Scientist: The target is a pectinesterase inhibitor domain-containing protein from Nepetoideae.

Target sequence: MPVSTSHKRRSRRRSNDSDSDDTEQTLRDLCSEIDKSDMCWNILKSELHRFSDSNDRDIFDGVIDLAIEKSKEIHEKINQWFSDSNNDKLKDKYNSCSKNYNDIDRNLEEARKNLDSDHYQKISDQINGAREKLNKCKHEFGADSFDPAHVRDRNNEIGLYLDMVRAAEDRLEDYDDDDDRKKN

Starting minibinder sequence: SLKEAYEEFKAFVEGFSYVLEKNEGSLSESERKFLKSIRKKLEAAFEVFEDFYEAYVEEEKKLQ

Colleague: Every structure here, and every verdict on binding, is computed rather than measured.

Scientist: What does the binder substitution p.Glu47Asp do?

Colleague: Glu47, in the binder's second helix, rests against target Asn87 and hydrogen-bonds to the backbone of target Asp88, close to that residue's negative charge. The candidate scores level with the starting design, which remains the reference. Aspartate still touches Asn87 and forms a salt bridge with target Lys89, while binder Glu54 loses its own bridge to that lysine. The exchange may simply cancel out.

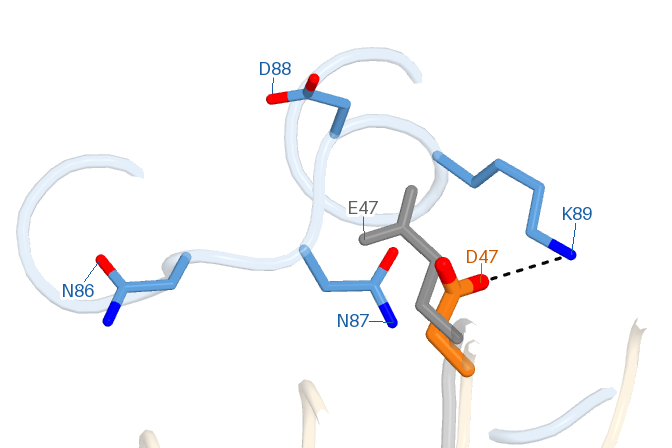
The p.Glu47Asp site, with the old side chain gray, the new one orange, and target Asn86, Asn87, Asp88 and Lys89 blue. In every panel, a dashed line is a polar contact in that particular model; some don't hold up in repeat predictions, and the text doesn't count them.

Scientist: And p.Glu47Leu, replacing that same glutamate beside target Asn87 and Asp88?

Colleague: That brings a large predicted gain, and the candidate becomes the reference. Leucine lies against target Asn87 and Phe146. Elsewhere, binder Lys40 gains a hydrogen bond to the backbone of target Asp84, and binder Glu43 trades its bond to target Ser85 for contact with target Pro148. Binder Asp51 and Glu54 lose their bridges to target Lys89. A nonpolar side chain probably suits this spot better than an acid, given the aromatic ring and negative charge nearby.

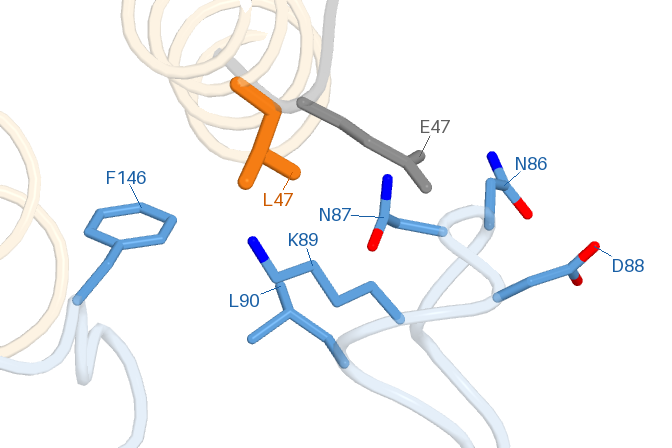
The p.Glu47Leu substitution among target Asn87, Asp88, Lys89, Leu90 and Phe146.

Scientist: What about p.Glu14Asp, in the first helix?

Colleague: Binder Glu14 lies along target Phe146 and Asp147 and hydrogen-bonds to the Asp147 backbone, while its own backbone bonds to target His150. Shortening it is predicted to weaken binding greatly, so glutamate stays. The model cannot place this candidate reliably, which leaves no new contacts to interpret. Aspartate has the same charge, so the likely problem is that it falls short of the target backbone.

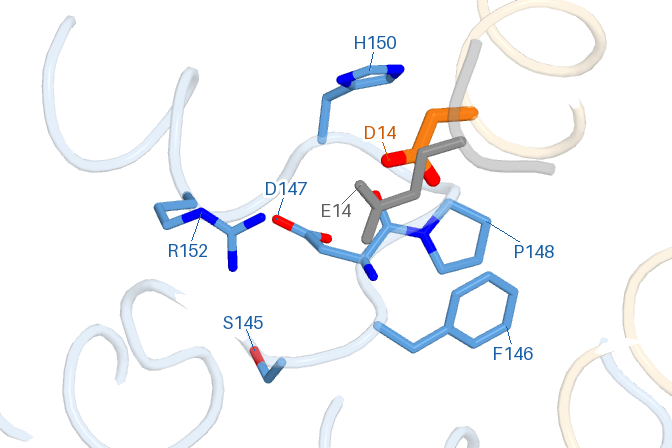
The p.Glu14Asp substitution beside target Phe146, Asp147, Pro148 and His150.

Scientist: How does p.Glu43Gln fare?

Colleague: In the reference, Glu43 on the binder's second helix leans on target Pro148. The predicted effect is negative, and the substitution is dropped. Glutamine keeps that contact, but target Asp84 loses its salt bridges with binder Lys36 and Arg39 and its backbone hydrogen bond with binder Lys40. One reading is that glutamine disturbs these neighbours while adding no packing in return.

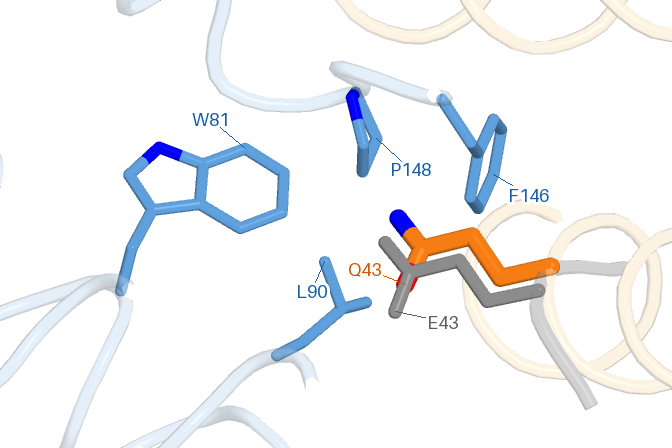
The p.Glu43Gln substitution with target Trp81, Leu90, Phe146 and Pro148.

Scientist: What happens with p.Glu59Val?

Colleague: Glu59 sits toward the end of the binder's second helix and has no lasting contact with the target. Predicted binding is essentially unchanged, so the reference stands. Valine does not engage the target either, which probably explains the indifference. A distant salt bridge between binder Glu21 and target Lys77 disappears without evident cost.

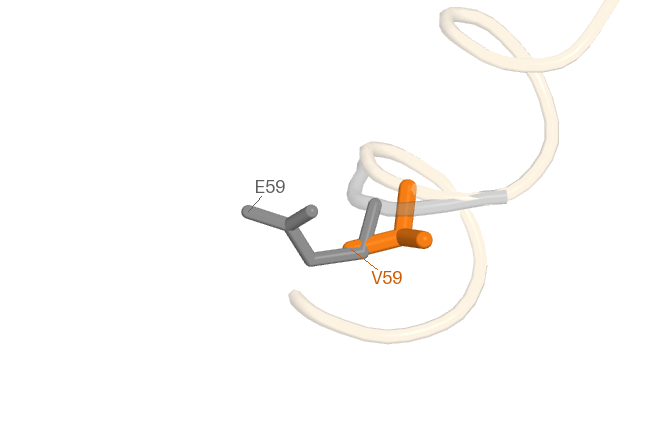
The p.Glu59Val substitution, with no target residue near enough to be drawn.

Scientist: And p.Ser17Leu?

Colleague: Ser17, on the binder's first helix, nestles against target Trp81 and Pro148. This candidate scores far below the reference and is set aside. Leucine touches Pro148 but no longer Trp81, while binder Lys36 comes to rest against target Asp84. The space may be too tight for leucine, since added hydrophobic bulk helps only where there is room for it.

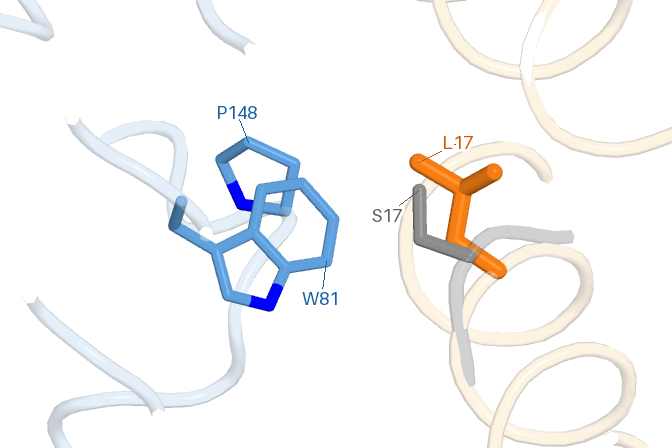
The p.Ser17Leu substitution next to target Trp81 and Pro148.

Scientist: What does reversing a charge with p.Lys40Glu do?

Colleague: Lys40, in the binder's second helix, lies against target Asp84 and hydrogen-bonds to its backbone. The reversal gives a predicted loss, so lysine is retained. Glutamate only grazes Asp84, and the salt bridge from binder Lys36 to that residue goes too. An acid facing another acid plausibly pushes this edge of the interface apart.

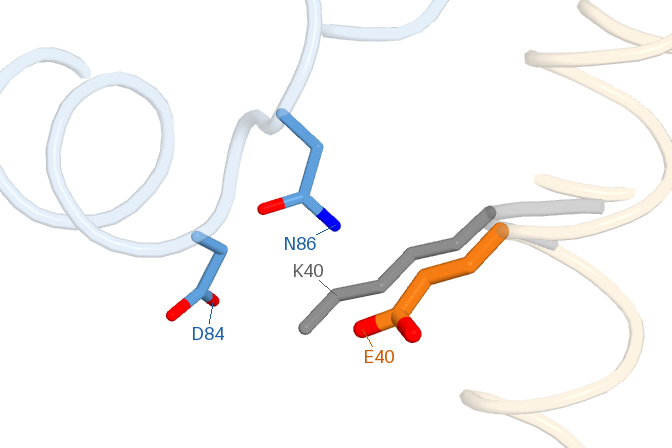
The p.Lys40Glu substitution near target Asp84 and Asn86.

Scientist: And the same reversal in the first helix, p.Lys10Glu?

Colleague: Binder Lys10 hydrogen-bonds to the backbone of target Asp144 and runs alongside target Phe146. By the model, the candidate is less likely to bind, and it is not kept. Glutamate still touches Phe146, but bonds to that residue's backbone instead of reaching Asp144. Lysine's length and positive charge may be better matched to this acidic target loop.

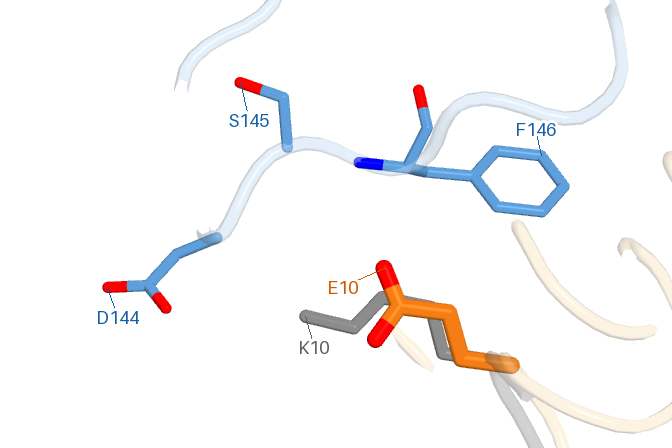
The p.Lys10Glu substitution with target Asp144, Ser145 and Phe146.

Scientist: How about p.Glu43Ile, where the binder's glutamate touches target Pro148?

Colleague: It is predicted to strengthen binding, and the reference now carries p.Glu43Ile/p.Glu47Leu. Isoleucine fits against target Trp81 and Phe146 as well as Pro148, and binder Ser17 gains a hydrogen bond to the Pro148 backbone. Target Asp84 loses its bridges with binder Lys36 and Arg39, along with its close contact with binder Lys40. Glutamine gives up those same bridges, so the difference probably lies in how well isoleucine covers the target's nonpolar rings.

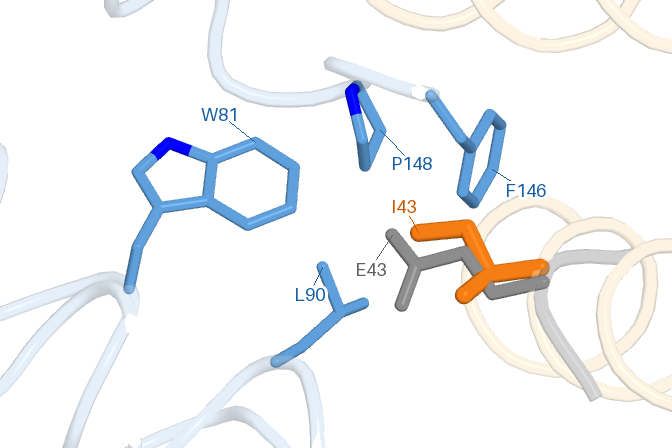
The p.Glu43Ile substitution among target Trp81, Leu90, Phe146 and Pro148.

Scientist: What does p.Lys10Tyr do to this reference?

Colleague: Binder Lys10 still bonds to the backbone of target Asp144 and lies on target Phe146. The predicted loss is large, and lysine stays. Tyrosine preserves both interactions and even adds a hydrogen bond to the backbone of target Ser145, so the contacts do not explain the result. As with glutamate here, giving up a flexible, positive side chain may be what matters.

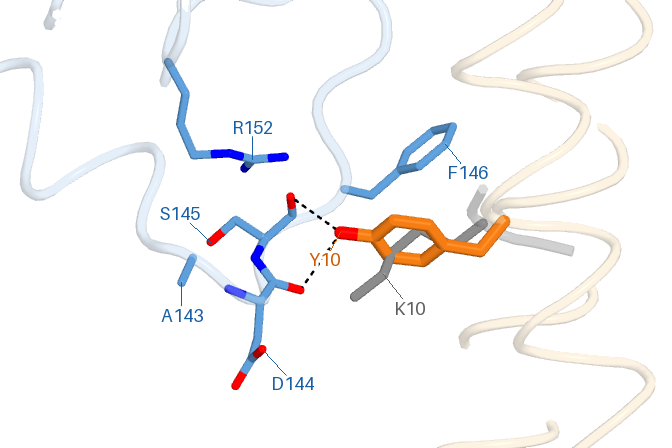
The p.Lys10Tyr substitution beside target Ala143, Asp144, Ser145, Phe146 and Arg152.

Scientist: What about removing a side chain, with p.Ser17Gly?

Colleague: Binder Ser17 now both touches target Pro148 and hydrogen-bonds to its backbone. The candidate scores below the reference and is discarded. Glycine loses both interactions and merely brushes target His150. The missing hydroxyl is a likely cause, and glycine's flexibility could also make the helix less stable.

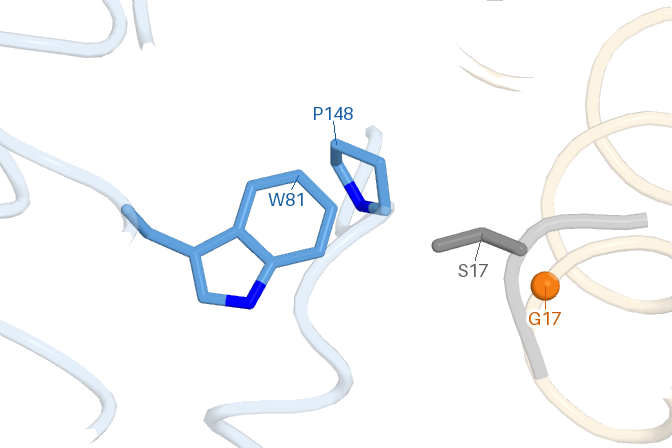
The p.Ser17Gly substitution with target Trp81 and Pro148.

Scientist: And p.Leu47Val, trimming the binder leucine that meets target Asn87 and Phe146?

Colleague: The predicted effect is about neutral, so the reference keeps leucine. Valine stays against Asn87 but no longer reaches Phe146. That contact seems dispensable, at least with binder Ile43 also covering the ring. This suggests that leucine's earlier predicted gain owes much to replacing an acid with something nonpolar.

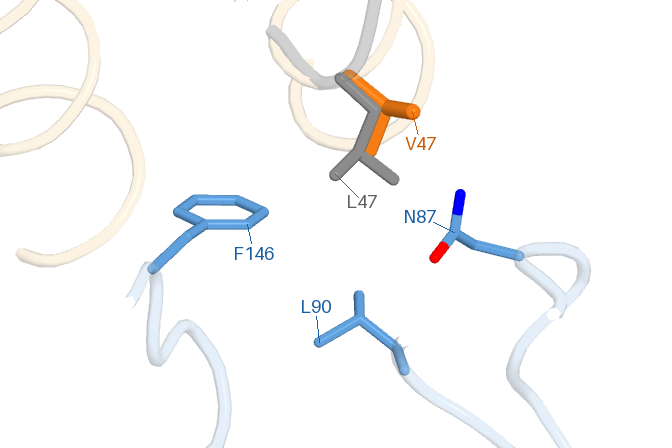
The p.Leu47Val substitution near target Asn87, Leu90 and Phe146.

Scientist: How does p.Glu14Gln compare?

Colleague: Binder Glu14 still rests on target Phe146 and Asp147, with hydrogen bonds to the Asp147 backbone and, through its own backbone, to target His150. The candidate scores about the same as the reference, which stays as it is. Glutamine reproduces all of those contacts. Taken with the aspartate result, this points to length and hydrogen bonding as more important here than charge.

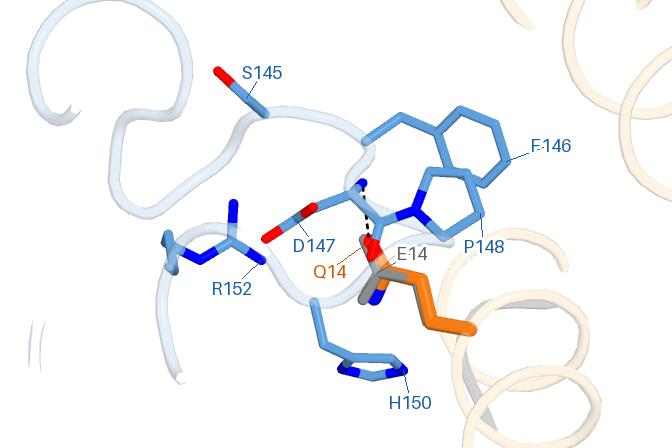
The p.Glu14Gln substitution alongside target Phe146, Asp147, Pro148 and His150.

Scientist: And if that glutamate, with the same loop contacts, is replaced through p.Glu14Arg?

Colleague: Binding is predicted to weaken, so arginine is not adopted. It keeps the backbone bond to target His150, adds packing and another hydrogen bond there, and forms a salt bridge with target Asp153. However, it abandons target Phe146 and Asp147. The new partners apparently cannot make up for a close fit to that part of the loop.

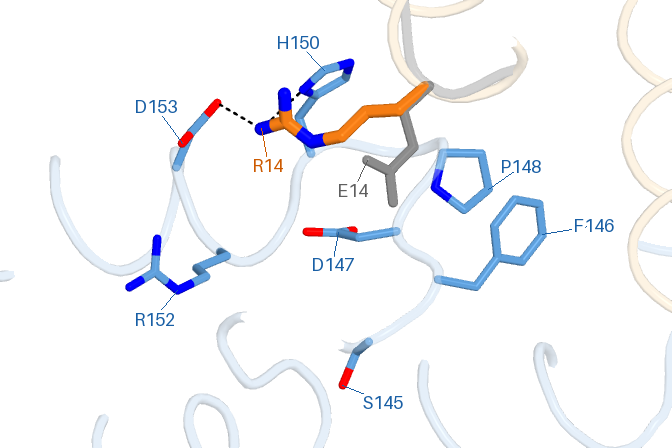
The p.Glu14Arg substitution with target Phe146, Asp147, His150, Arg152 and Asp153.

Scientist: What comes of p.Ser17Pro, at the binder serine that touches and hydrogen-bonds to target Pro148?

Colleague: The model makes this candidate less likely to bind, and serine remains. Proline contacts target Trp81 and Pro148, while target Asp84 regains its bridge with binder Arg39 and its contact with binder Lys40. But proline cannot donate serine's hydrogen bond and tends to distort a helix, which may outweigh those additions.

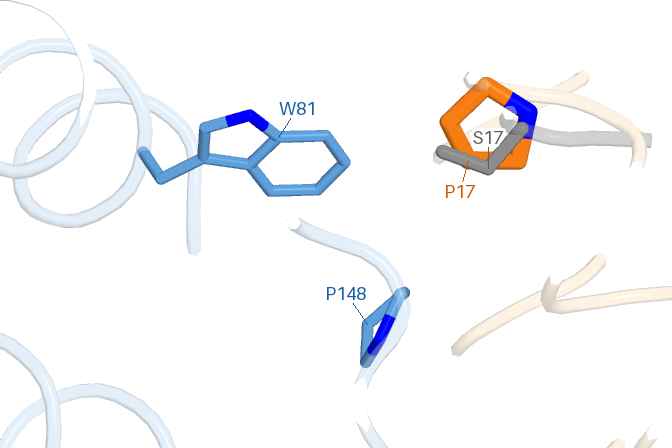
The p.Ser17Pro substitution beside target Trp81 and Pro148.

Scientist: What about p.Lys40Arg?

Colleague: In this reference, binder Lys40 makes only glancing contact with target Asp84 and Asn86. There is no appreciable predicted change, and lysine is kept. Arginine skims the same residues. Unlike glutamate, it preserves a positive charge near Asp84, which may be all this peripheral position needs.

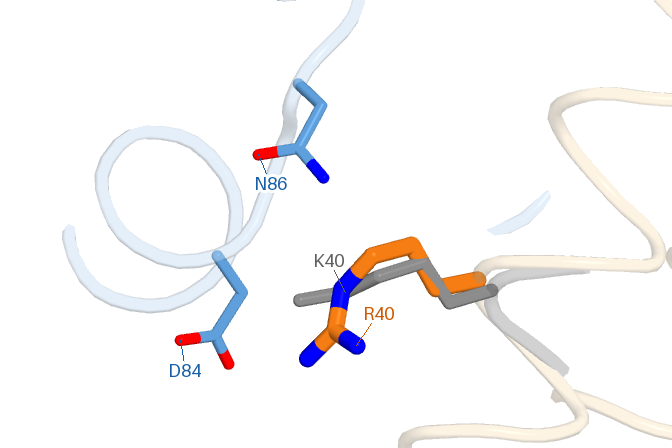
The p.Lys40Arg substitution next to target Asp84 and Asn86.

Scientist: Which design comes out best overall?

Colleague: The one carrying p.Glu43Ile/p.Glu47Leu. It scores far above the starting design, and its interface is predicted with confidence.

Final sequence: SLKEAYEEFKAFVEGFSYVLEKNEGSLSESERKFLKSIRKKLIAAFLVFEDFYEAYVEEEKKLQ

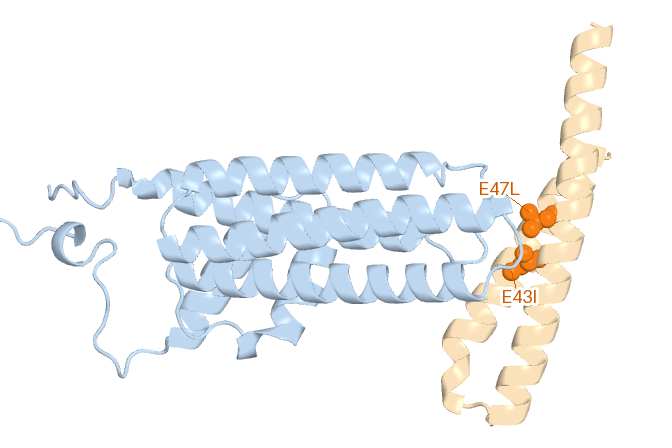
The whole final complex, with the target pale blue, the binder pale orange, and binder Ile43 and Leu47 as orange spheres.

Scientist: So what does this target want from a binder?

Colleague: The predictions favor nonpolar cover for target Trp81, Phe146 and Pro148. On the binder's second helix, that means isoleucine at 43 and leucine or valine at 47, even at the expense of some salt bridges. Binder Val13 and Phe46 also meet target Phe146. Binder Tyr18 touches target His150 and binder Arg39 touches target Trp81, while binder Glu21 and Glu54 pair with target Arg154 and Lys89 in the final model, though no candidate tests these positions.

On the first helix, they favor a precise fit to the target loop from Asp144 to His150: a flexible, positive lysine at 10, glutamate or glutamine at 14, and a small, hydrogen-bonding serine at 17. At the edge, binder position 40 accepts lysine or arginine. They disfavor glutamate or tyrosine at 10, the shorter aspartate or longer arginine at 14, leucine, glycine or proline at 17, glutamate at 40, glutamine or glutamate at 43, and an acid at 47.